Mutating a minibinder against a CBS domain protein

The target is a CBS domain protein from Planctomycetia.

Target sequence: MISESTRGLRVADVMSGRVKSVTAETPTGKVLEIMEDNHVHALPVVEHDQCVGIVTATDLVRLIRETNAALRSGYPHYEDCLWAVDLAHRKLDQQPVREIMSVSVEKVSPQTSLCDAAKRLSSCARHHLVVEEDGKLVGFLSSWDVAAAFC

Starting binder: SSNIRIRRYYRGNYLSTIEIREDGYPVRISSFNRDGRLLLEITWDLPARRITMIHFHGDRISIISIILNGQVRSVRIFDADGELLAEEISDENQ

Predicted complex (target, then binder):
């Protein structure tokens, strides 16, 4: 018999249940603001009570890096300075989050065992699972949440 | 001494961008929101071949990016408490 305390845990016992979410139309600047203010590294993207995507701080870092790479290609060109500001505002502040989110969403139920959730997380590109019950978002589970449960 | 030129750009009545040039080259661009708060500052250090980009959220630094020798060296995002939220740093293979 494997440890009963470990085998008895379910997603509901560990998940974040008061989940901040955004919509696919939420501007990336607002998404970043929510992450910063709430100290979270990922947000589910929700439409009509269903999770349709996940956006992470890593997605934002990648966007920033790609935007900065475009600035590099124009440096040190004079007229590109205003273009650089305009590009940064358009890409990093104004574009909707659907342009950078992952649409590959791994979903589990609150009753899923923590061990099965951990296995799902190990193959999950965004290292977060969306917890749904009756088709509605009820929680969010990170690899960190799972690791912390075994301490 | 240096020949410094400052340009101010407006959208309607609000100052949106200040560009500072030294000897014909950009050294700083600052971008502002409609409330006059700084949103973005880009600084060129031409002798060091470094560009520093700082994005602000309110009065706090949100993002710091370093471009060195034409390559994106680092990107760092900070939370509201000033703690590191995410980063990517490029390998030192030049």
């Amino acid at each position: 018999m494997i440890s009963e305390s470990t085998r008895g845990l379910r997603v509901a016992d560990v998940m974040s249940g008061r989940v901040k979410s955004v919509t696919a139309e939420t501007p990336t600047g607002k998404v970043l603001e929510i992450m910063e203010d709430n100290h979270v590294h990922a947000l589910p993207v929700v439409e009509h009570d269903q999770c349709v995507g996940i956006v992470t701080a890593t997605d934002l870092v990648r966007l920033i890096r790609e935007t900065n790479a475009a600035l590099r290609s124009g440096y040190p060109h004079y007229e590109d300075c205003l273009w650089a500001v305009d590009l940064a505002h358009r890409k990093l502040d104004q574009q909707p989050v659907r342009e950078i989110m992952s649409v590959s969403v791994e979903k589990v139920s609150p009753q899923t065992s923590l061990c099965d959730a951990a296995k799902r997380l190990s193959s999950c590109a965004r290292h977060h699972l969306v917890v749904e019950e009756d088709g509605k978002l009820v929680g969010f589970l990170s690899s960190w949440d799972v690791a912390a449960a075994f301490c | 001494s240096s020949n410094i030129r400052i340009r101010r750009y407006y959208r309607g009545n609000y100052l949106s961008t200040i560009e500072i040039r030294e000897d014909g080259y950009p050294v700083r661009i600052s971008s502002f929101n409609r409330d006059g708060r700084l949103l973005l500052e880009i600084t060129w250090d031409l002798p060091a071949r470094r560009i520093t980009m700082i994005h602000f959220h309110g009065d706090r630094i949100s993002i710091i990016s370093i471009i060195l020798n034409g390559q994106v060296r680092s990107v760092r995002i900070f939370d509201a408490d000033g703690e590191l939220l995410a980063e990517e740093i490029s390998d030192e293979n030049q």

All structures and binding changes here are computed predictions, not measurements.

The first trial puts tryptophan in place of the binder's Tyr9, which rests on target Leu82, and valine in place of Ile51, which rests on target Tyr75. The pair is predicted to be tolerated, with no real gain, so the starting binder remains the parent sequence. Trp9 lies against target Tyr78 instead, while the shorter Val51 only grazes target Gly74. Neither original contact seems indispensable.

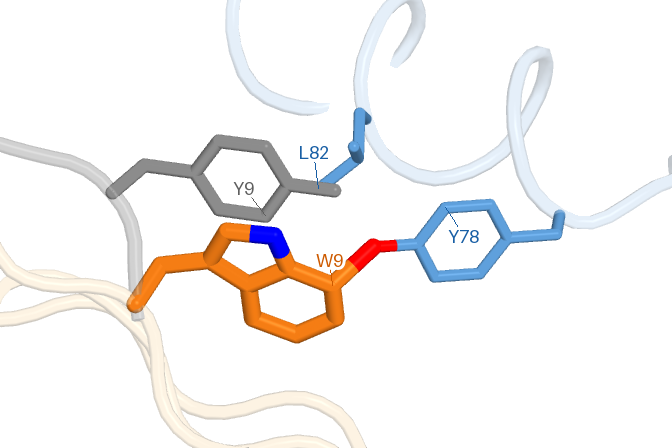
Tryptophan in place of Tyr9 near target Tyr78 and Leu82, with the old side chain gray, the new one orange and target residues blue. Here and below, any dashes link polar atoms that lie close in one sampled model; the text goes by what most predictions agree on, which may be fewer bonds.

The second trial has arginine in place of binder Ser62, which hydrogen-bonds to target Glu36, and glutamine in place of Glu88, which contacts target Val61. This is predicted to destabilize the complex severely and is dropped. Arg62 forms a salt bridge with Glu36, and Gln88 hydrogen-bonds to target Arg65. However, binder Ile63 and Ile77 lose target Leu32, which the arginine now touches, so its bulk may disrupt hydrophobic packing.

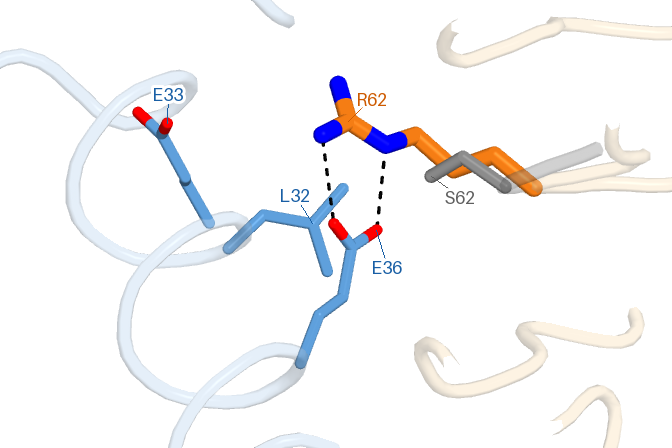
Arginine in place of Ser62, with target Leu32, Glu33 and Glu36.

Next comes leucine in place of binder Ile29, which sits against target Cys81 and Val85, with alanine in place of Ser62, the partner of target Glu36. The prediction is that these are damaging, and the parent sequence stands. Leu29 keeps only Val85, and binder Ser31 and Leu39 lose target His89. Alanine has no hydroxyl to offer Glu36, a plausible cost, though either mutation could be responsible.

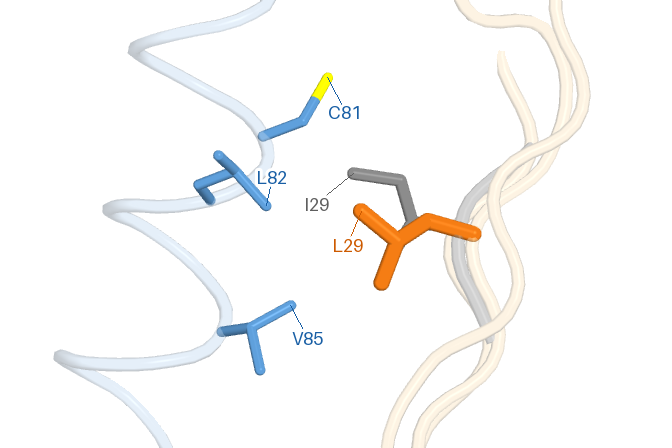
Leucine in place of Ile29, with target Cys81, Leu82 and Val85.

The fourth trial uses valine in place of binder Ile29, beside target Cys81 and Val85, and aspartate in place of Glu88, beside target Val61. Together they are predicted to stabilize the complex, and this becomes the parent sequence. Val29 holds on to Val85, while Asp88 keeps Val61 and adds a salt bridge to target Arg65. The shorter acid may position its charge better, and valine suits a strand, but their contributions cannot be separated.

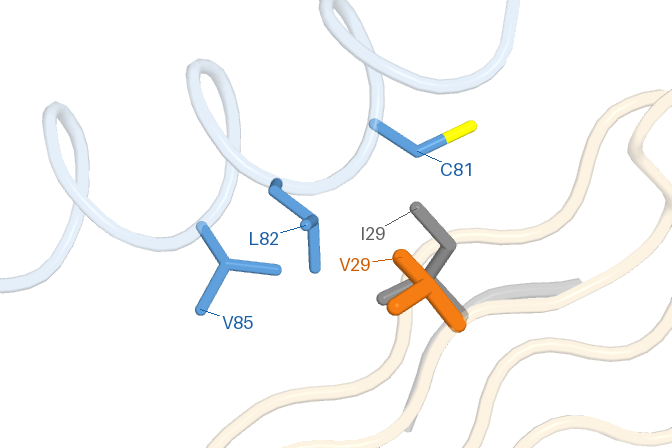
Valine in place of Ile29, with target Cys81, Leu82 and Val85.

The fifth trial places valine in place of binder Thr17, which just brushes target Leu82, and phenylalanine in place of Arg21, which lies on target Tyr78. The combination is predicted to be advantageous and joins the parent sequence. Val17 packs against Leu82, and Phe21 against target Asp80. Binder Arg7 and Tyr9 leave Tyr78, with Arg7 now hydrogen-bonding to the backbone of target Glu79. Swapping a hydroxyl for a methyl probably suits the leucine, though the rearranged loop contacts may matter as much.

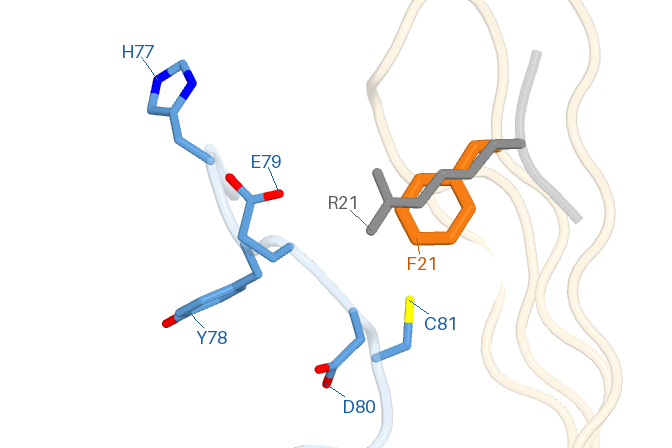
Phenylalanine in place of Arg21, with the target segment from His77 to Cys81.

Then comes phenylalanine in place of binder Tyr25, which has no stable target contact, and glycine in place of Ser62, which bonds to target Glu36. The result is predicted to destabilize the complex and is not kept. Phe25 scarcely reaches target Tyr78, and Gly62 scarcely reaches Glu36. The missing hydrogen bond is the likelier cause, and glycine may also loosen the strand.

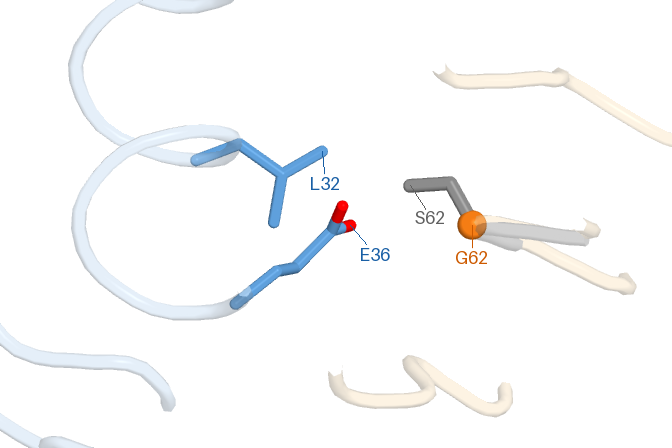
Glycine in place of Ser62, with target Leu32 and Glu36.

The seventh trial has leucine in place of binder Val17, which packs against target Leu82, and tyrosine in place of Arg49, which makes no lasting target contact. These mutations are predicted to be damaging and are discarded. Neither new residue engages the target steadily, and the backbone of target Glu79 and Leu82 loses hydrogen bonds from the binder. Position 17 may need valine's compact shape more than extra hydrophobic bulk.

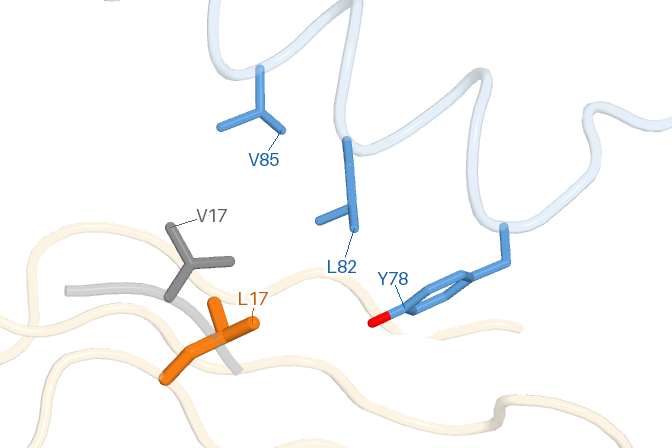
Leucine in place of Val17, with target Tyr78, Leu82 and Val85.

The eighth trial introduces tyrosine in place of binder Glu19 and phenylalanine in place of Ser65. Glu19 hydrogen-bonds to the backbone of target Cys81 and Leu82, despite the like charge of nearby target Asp80, and Ser65 bonds to target Asn68. The pair is predicted to be highly damaging, so the parent sequence stays. The binder shifts position, with Tyr19 on target Tyr78 and Phe65 on target Ile64 and Asn68, while binder Tyr9 and Val17 leave Leu82. The rings probably cannot replace the polar bonds that held the binder in register.

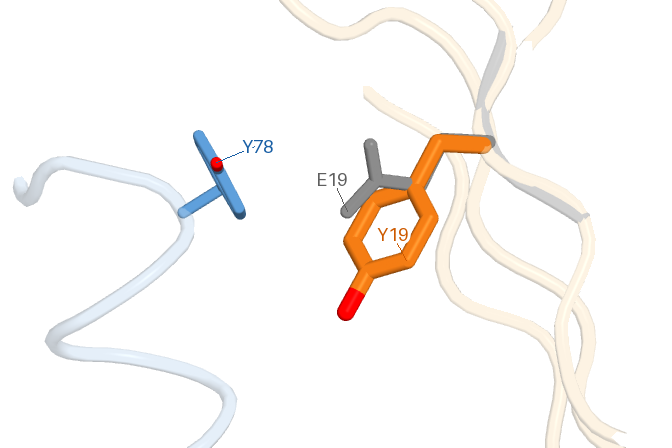
Tyrosine in place of Glu19 near target Tyr78, with the old binder laid onto the new pose.

Next is valine in place of binder Leu85, with methionine in place of Ala86. Leu85 contacts target Met35, Glu36 and His41 and makes a backbone hydrogen bond to His41, while Ala86 only skims target Ala57 and Val61. This is predicted to destabilize the complex greatly and is set aside. Met86 packs against Ala57 and Val61, but the binder's new valine keeps only its packing with His41. Leucine's reach is probably needed, and methionine may also crowd the site.

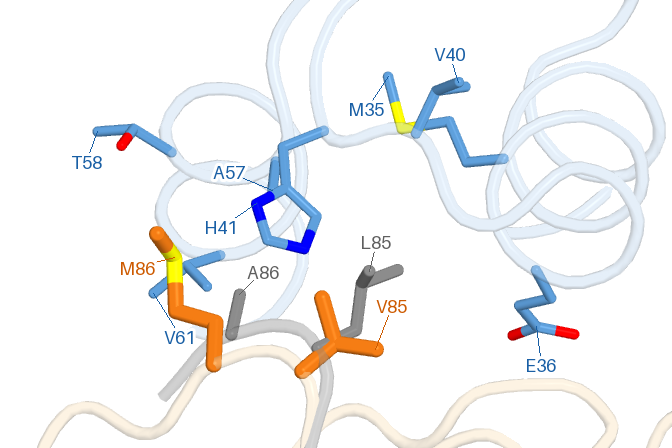
Valine in place of Leu85 and methionine in place of Ala86, with target Met35, Glu36, Val40, His41, Ala57, Thr58 and Val61.

The tenth trial tests phenylalanine in place of binder Tyr9, on target Leu82, and aspartate in place of Glu87, which hardly meets target Val61. Both together are predicted to be tolerated, without displacing the parent sequence. The contacts stay the same, suggesting that the tyrosine hydroxyl and the acid's length matter little.

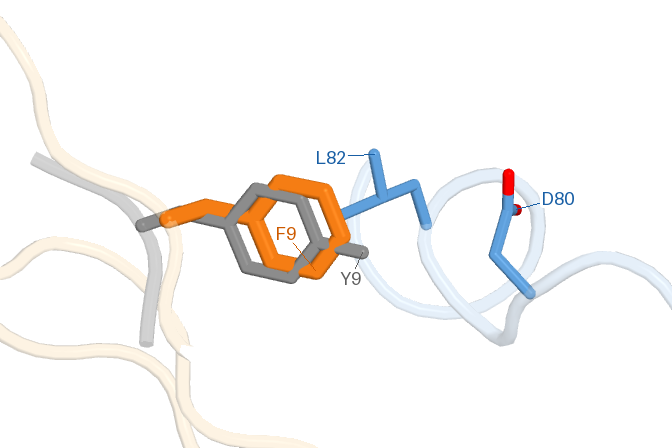
Phenylalanine in place of Tyr9, with target Asp80 and Leu82.

The eleventh trial puts isoleucine in place of binder Val75, which touches target Val61, Ile64 and Arg65, and serine in place of Ala80, whose backbone bonds to that of target Glu36. The effect is predicted to be neutral, and neither is adopted. Ser80 adds a hydrogen bond to the Glu36 backbone, but Ile75 and binder Ile77 both lose Val61. The gain and loss may cancel.

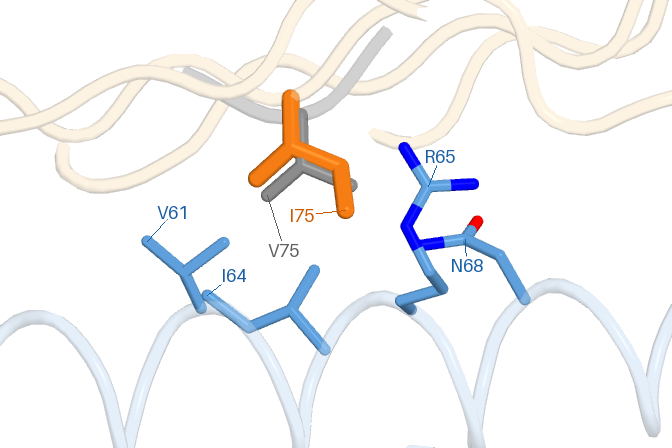
Isoleucine in place of Val75, with target Val61, Ile64, Arg65 and Asn68.

Then comes isoleucine in place of binder Phe21, which lies against target Asp80, and arginine in place of Ala80, backbone-bonded to target Glu36. The pair is predicted to destabilize the complex and is left behind. Arg80 keeps the backbone bond and reaches target Asp37, but Ile21 has no steady contact, and binder Arg7 and Glu19 lose target Glu79 and Asp80, respectively. The ring may help seat this target loop, although the arginine could share the blame.

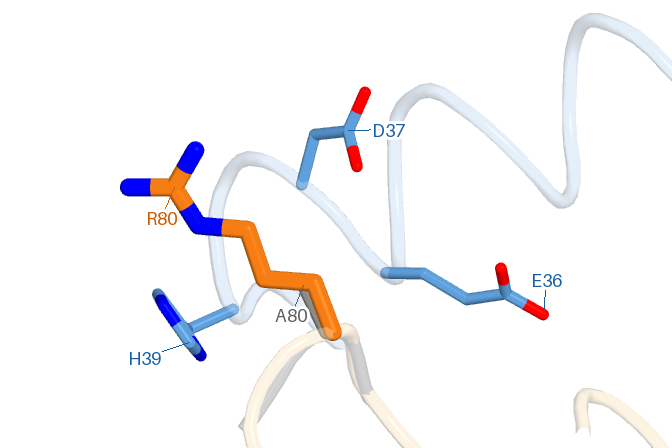
Arginine in place of Ala80, with target Glu36, Asp37 and His39.

The thirteenth trial has isoleucine in place of binder Leu40, which contacts target Val85, Ala88 and His89, and methionine in place of Asp79, which touches target Glu36 and hydrogen-bonds to target His39. These are predicted to be tolerated, leaving the parent sequence as it is. Ile40 gives up Val85, but binder Ser31 and Ile42 pick it up. Met79 still lies against His39, so that hydrogen bond appears dispensable.

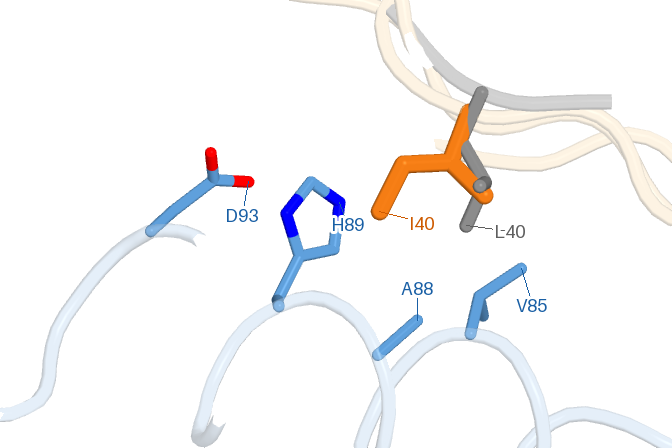
Isoleucine in place of Leu40, with target Val85, Ala88, His89 and Asp93.

The fourteenth trial uses threonine in place of binder Ser62, bonded to target Glu36, and leucine in place of Ile63, which sits against target Leu32 and Ile64. The mutations are predicted to be severely damaging and are not carried forward. Thr62 touches Glu36 without hydrogen-bonding, Leu63 loses Leu32, and the binder's contacts with target His89 and Asp93 are reduced. Although both swaps are conservative, their altered branching probably fits this spot poorly.

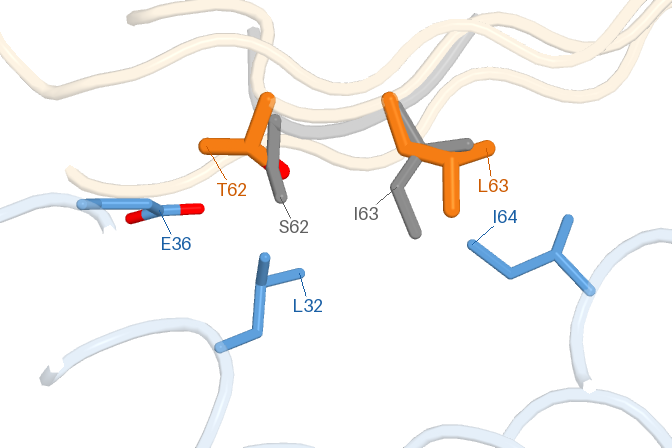
Threonine in place of Ser62 and leucine in place of Ile63, with target Leu32, Glu36 and Ile64.

The fifteenth trial puts histidine in place of binder Leu46, which grazes target Tyr75, and valine in place of Ile67, which rests on target Asn68. The predicted effect is negligible, so neither is kept. His46 has no stable contact, while Val67 retains Asn68 and adds target Arg72. These positions seem fairly forgiving.

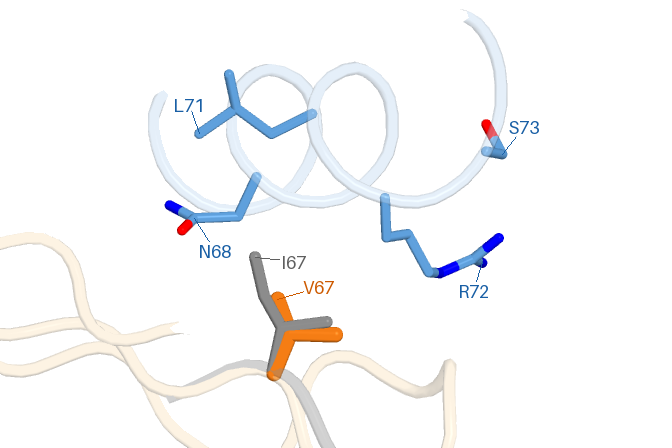
Valine in place of Ile67, with target Asn68, Leu71, Arg72 and Ser73.

The best design overall comes from the fifth trial and carries Val17, Phe21, Val29 and Asp88. It is predicted to form a more stable complex than the starting binder, with a confidently modelled interface.

Final binder: SSNIRIRRYYRGNYLSVIEIFEDGYPVRVSSFNRDGRLLLEITWDLPARRITMIHFHGDRISIISIILNGQVRSVRIFDADGELLAEDISDENQ

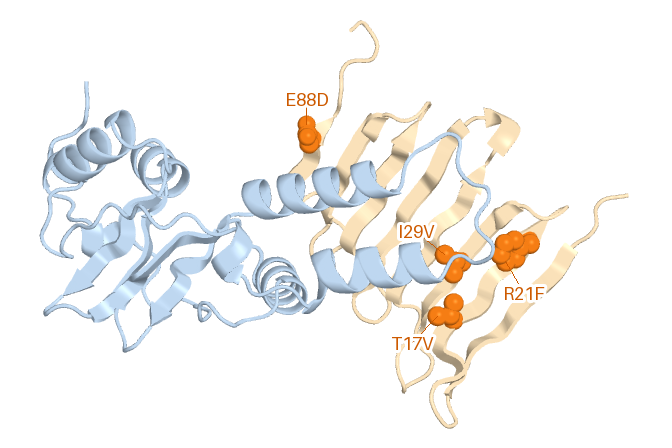
The final complex, with the target pale blue, the binder pale orange and side chains that differ from the start as orange spheres.

For this target, the predictions favor closely fitted hydrophobic side chains along the binder's strands. Binder Ile63, Val75 and Ile77 cover the patch formed by target Leu32, Val61 and Ile64, and binder Leu85 reaches target Met35 and His41. Around target Asp80, Leu82 and Val85, they favor valine at binder positions 17 and 29 and phenylalanine at 21.

The favored polar residues are binder Ser62 for target Glu36, Ser65 for target Asn68, Glu19 for the backbone of target Cys81 and Leu82, and Asp88 for target Arg65. Since mutations came in pairs, these individual roles are inferences.

The predictions argue against replacing binder Ser62, as every variant doing so fares worse. They also disfavor paired aromatics at 19 and 65, and variants that shorten Leu85 or put leucine at 17, 29 or 63. Binder positions 9, 40, 46, 51, 67, 75, 79 and 87 accept the substitutions tried, without predicted benefit.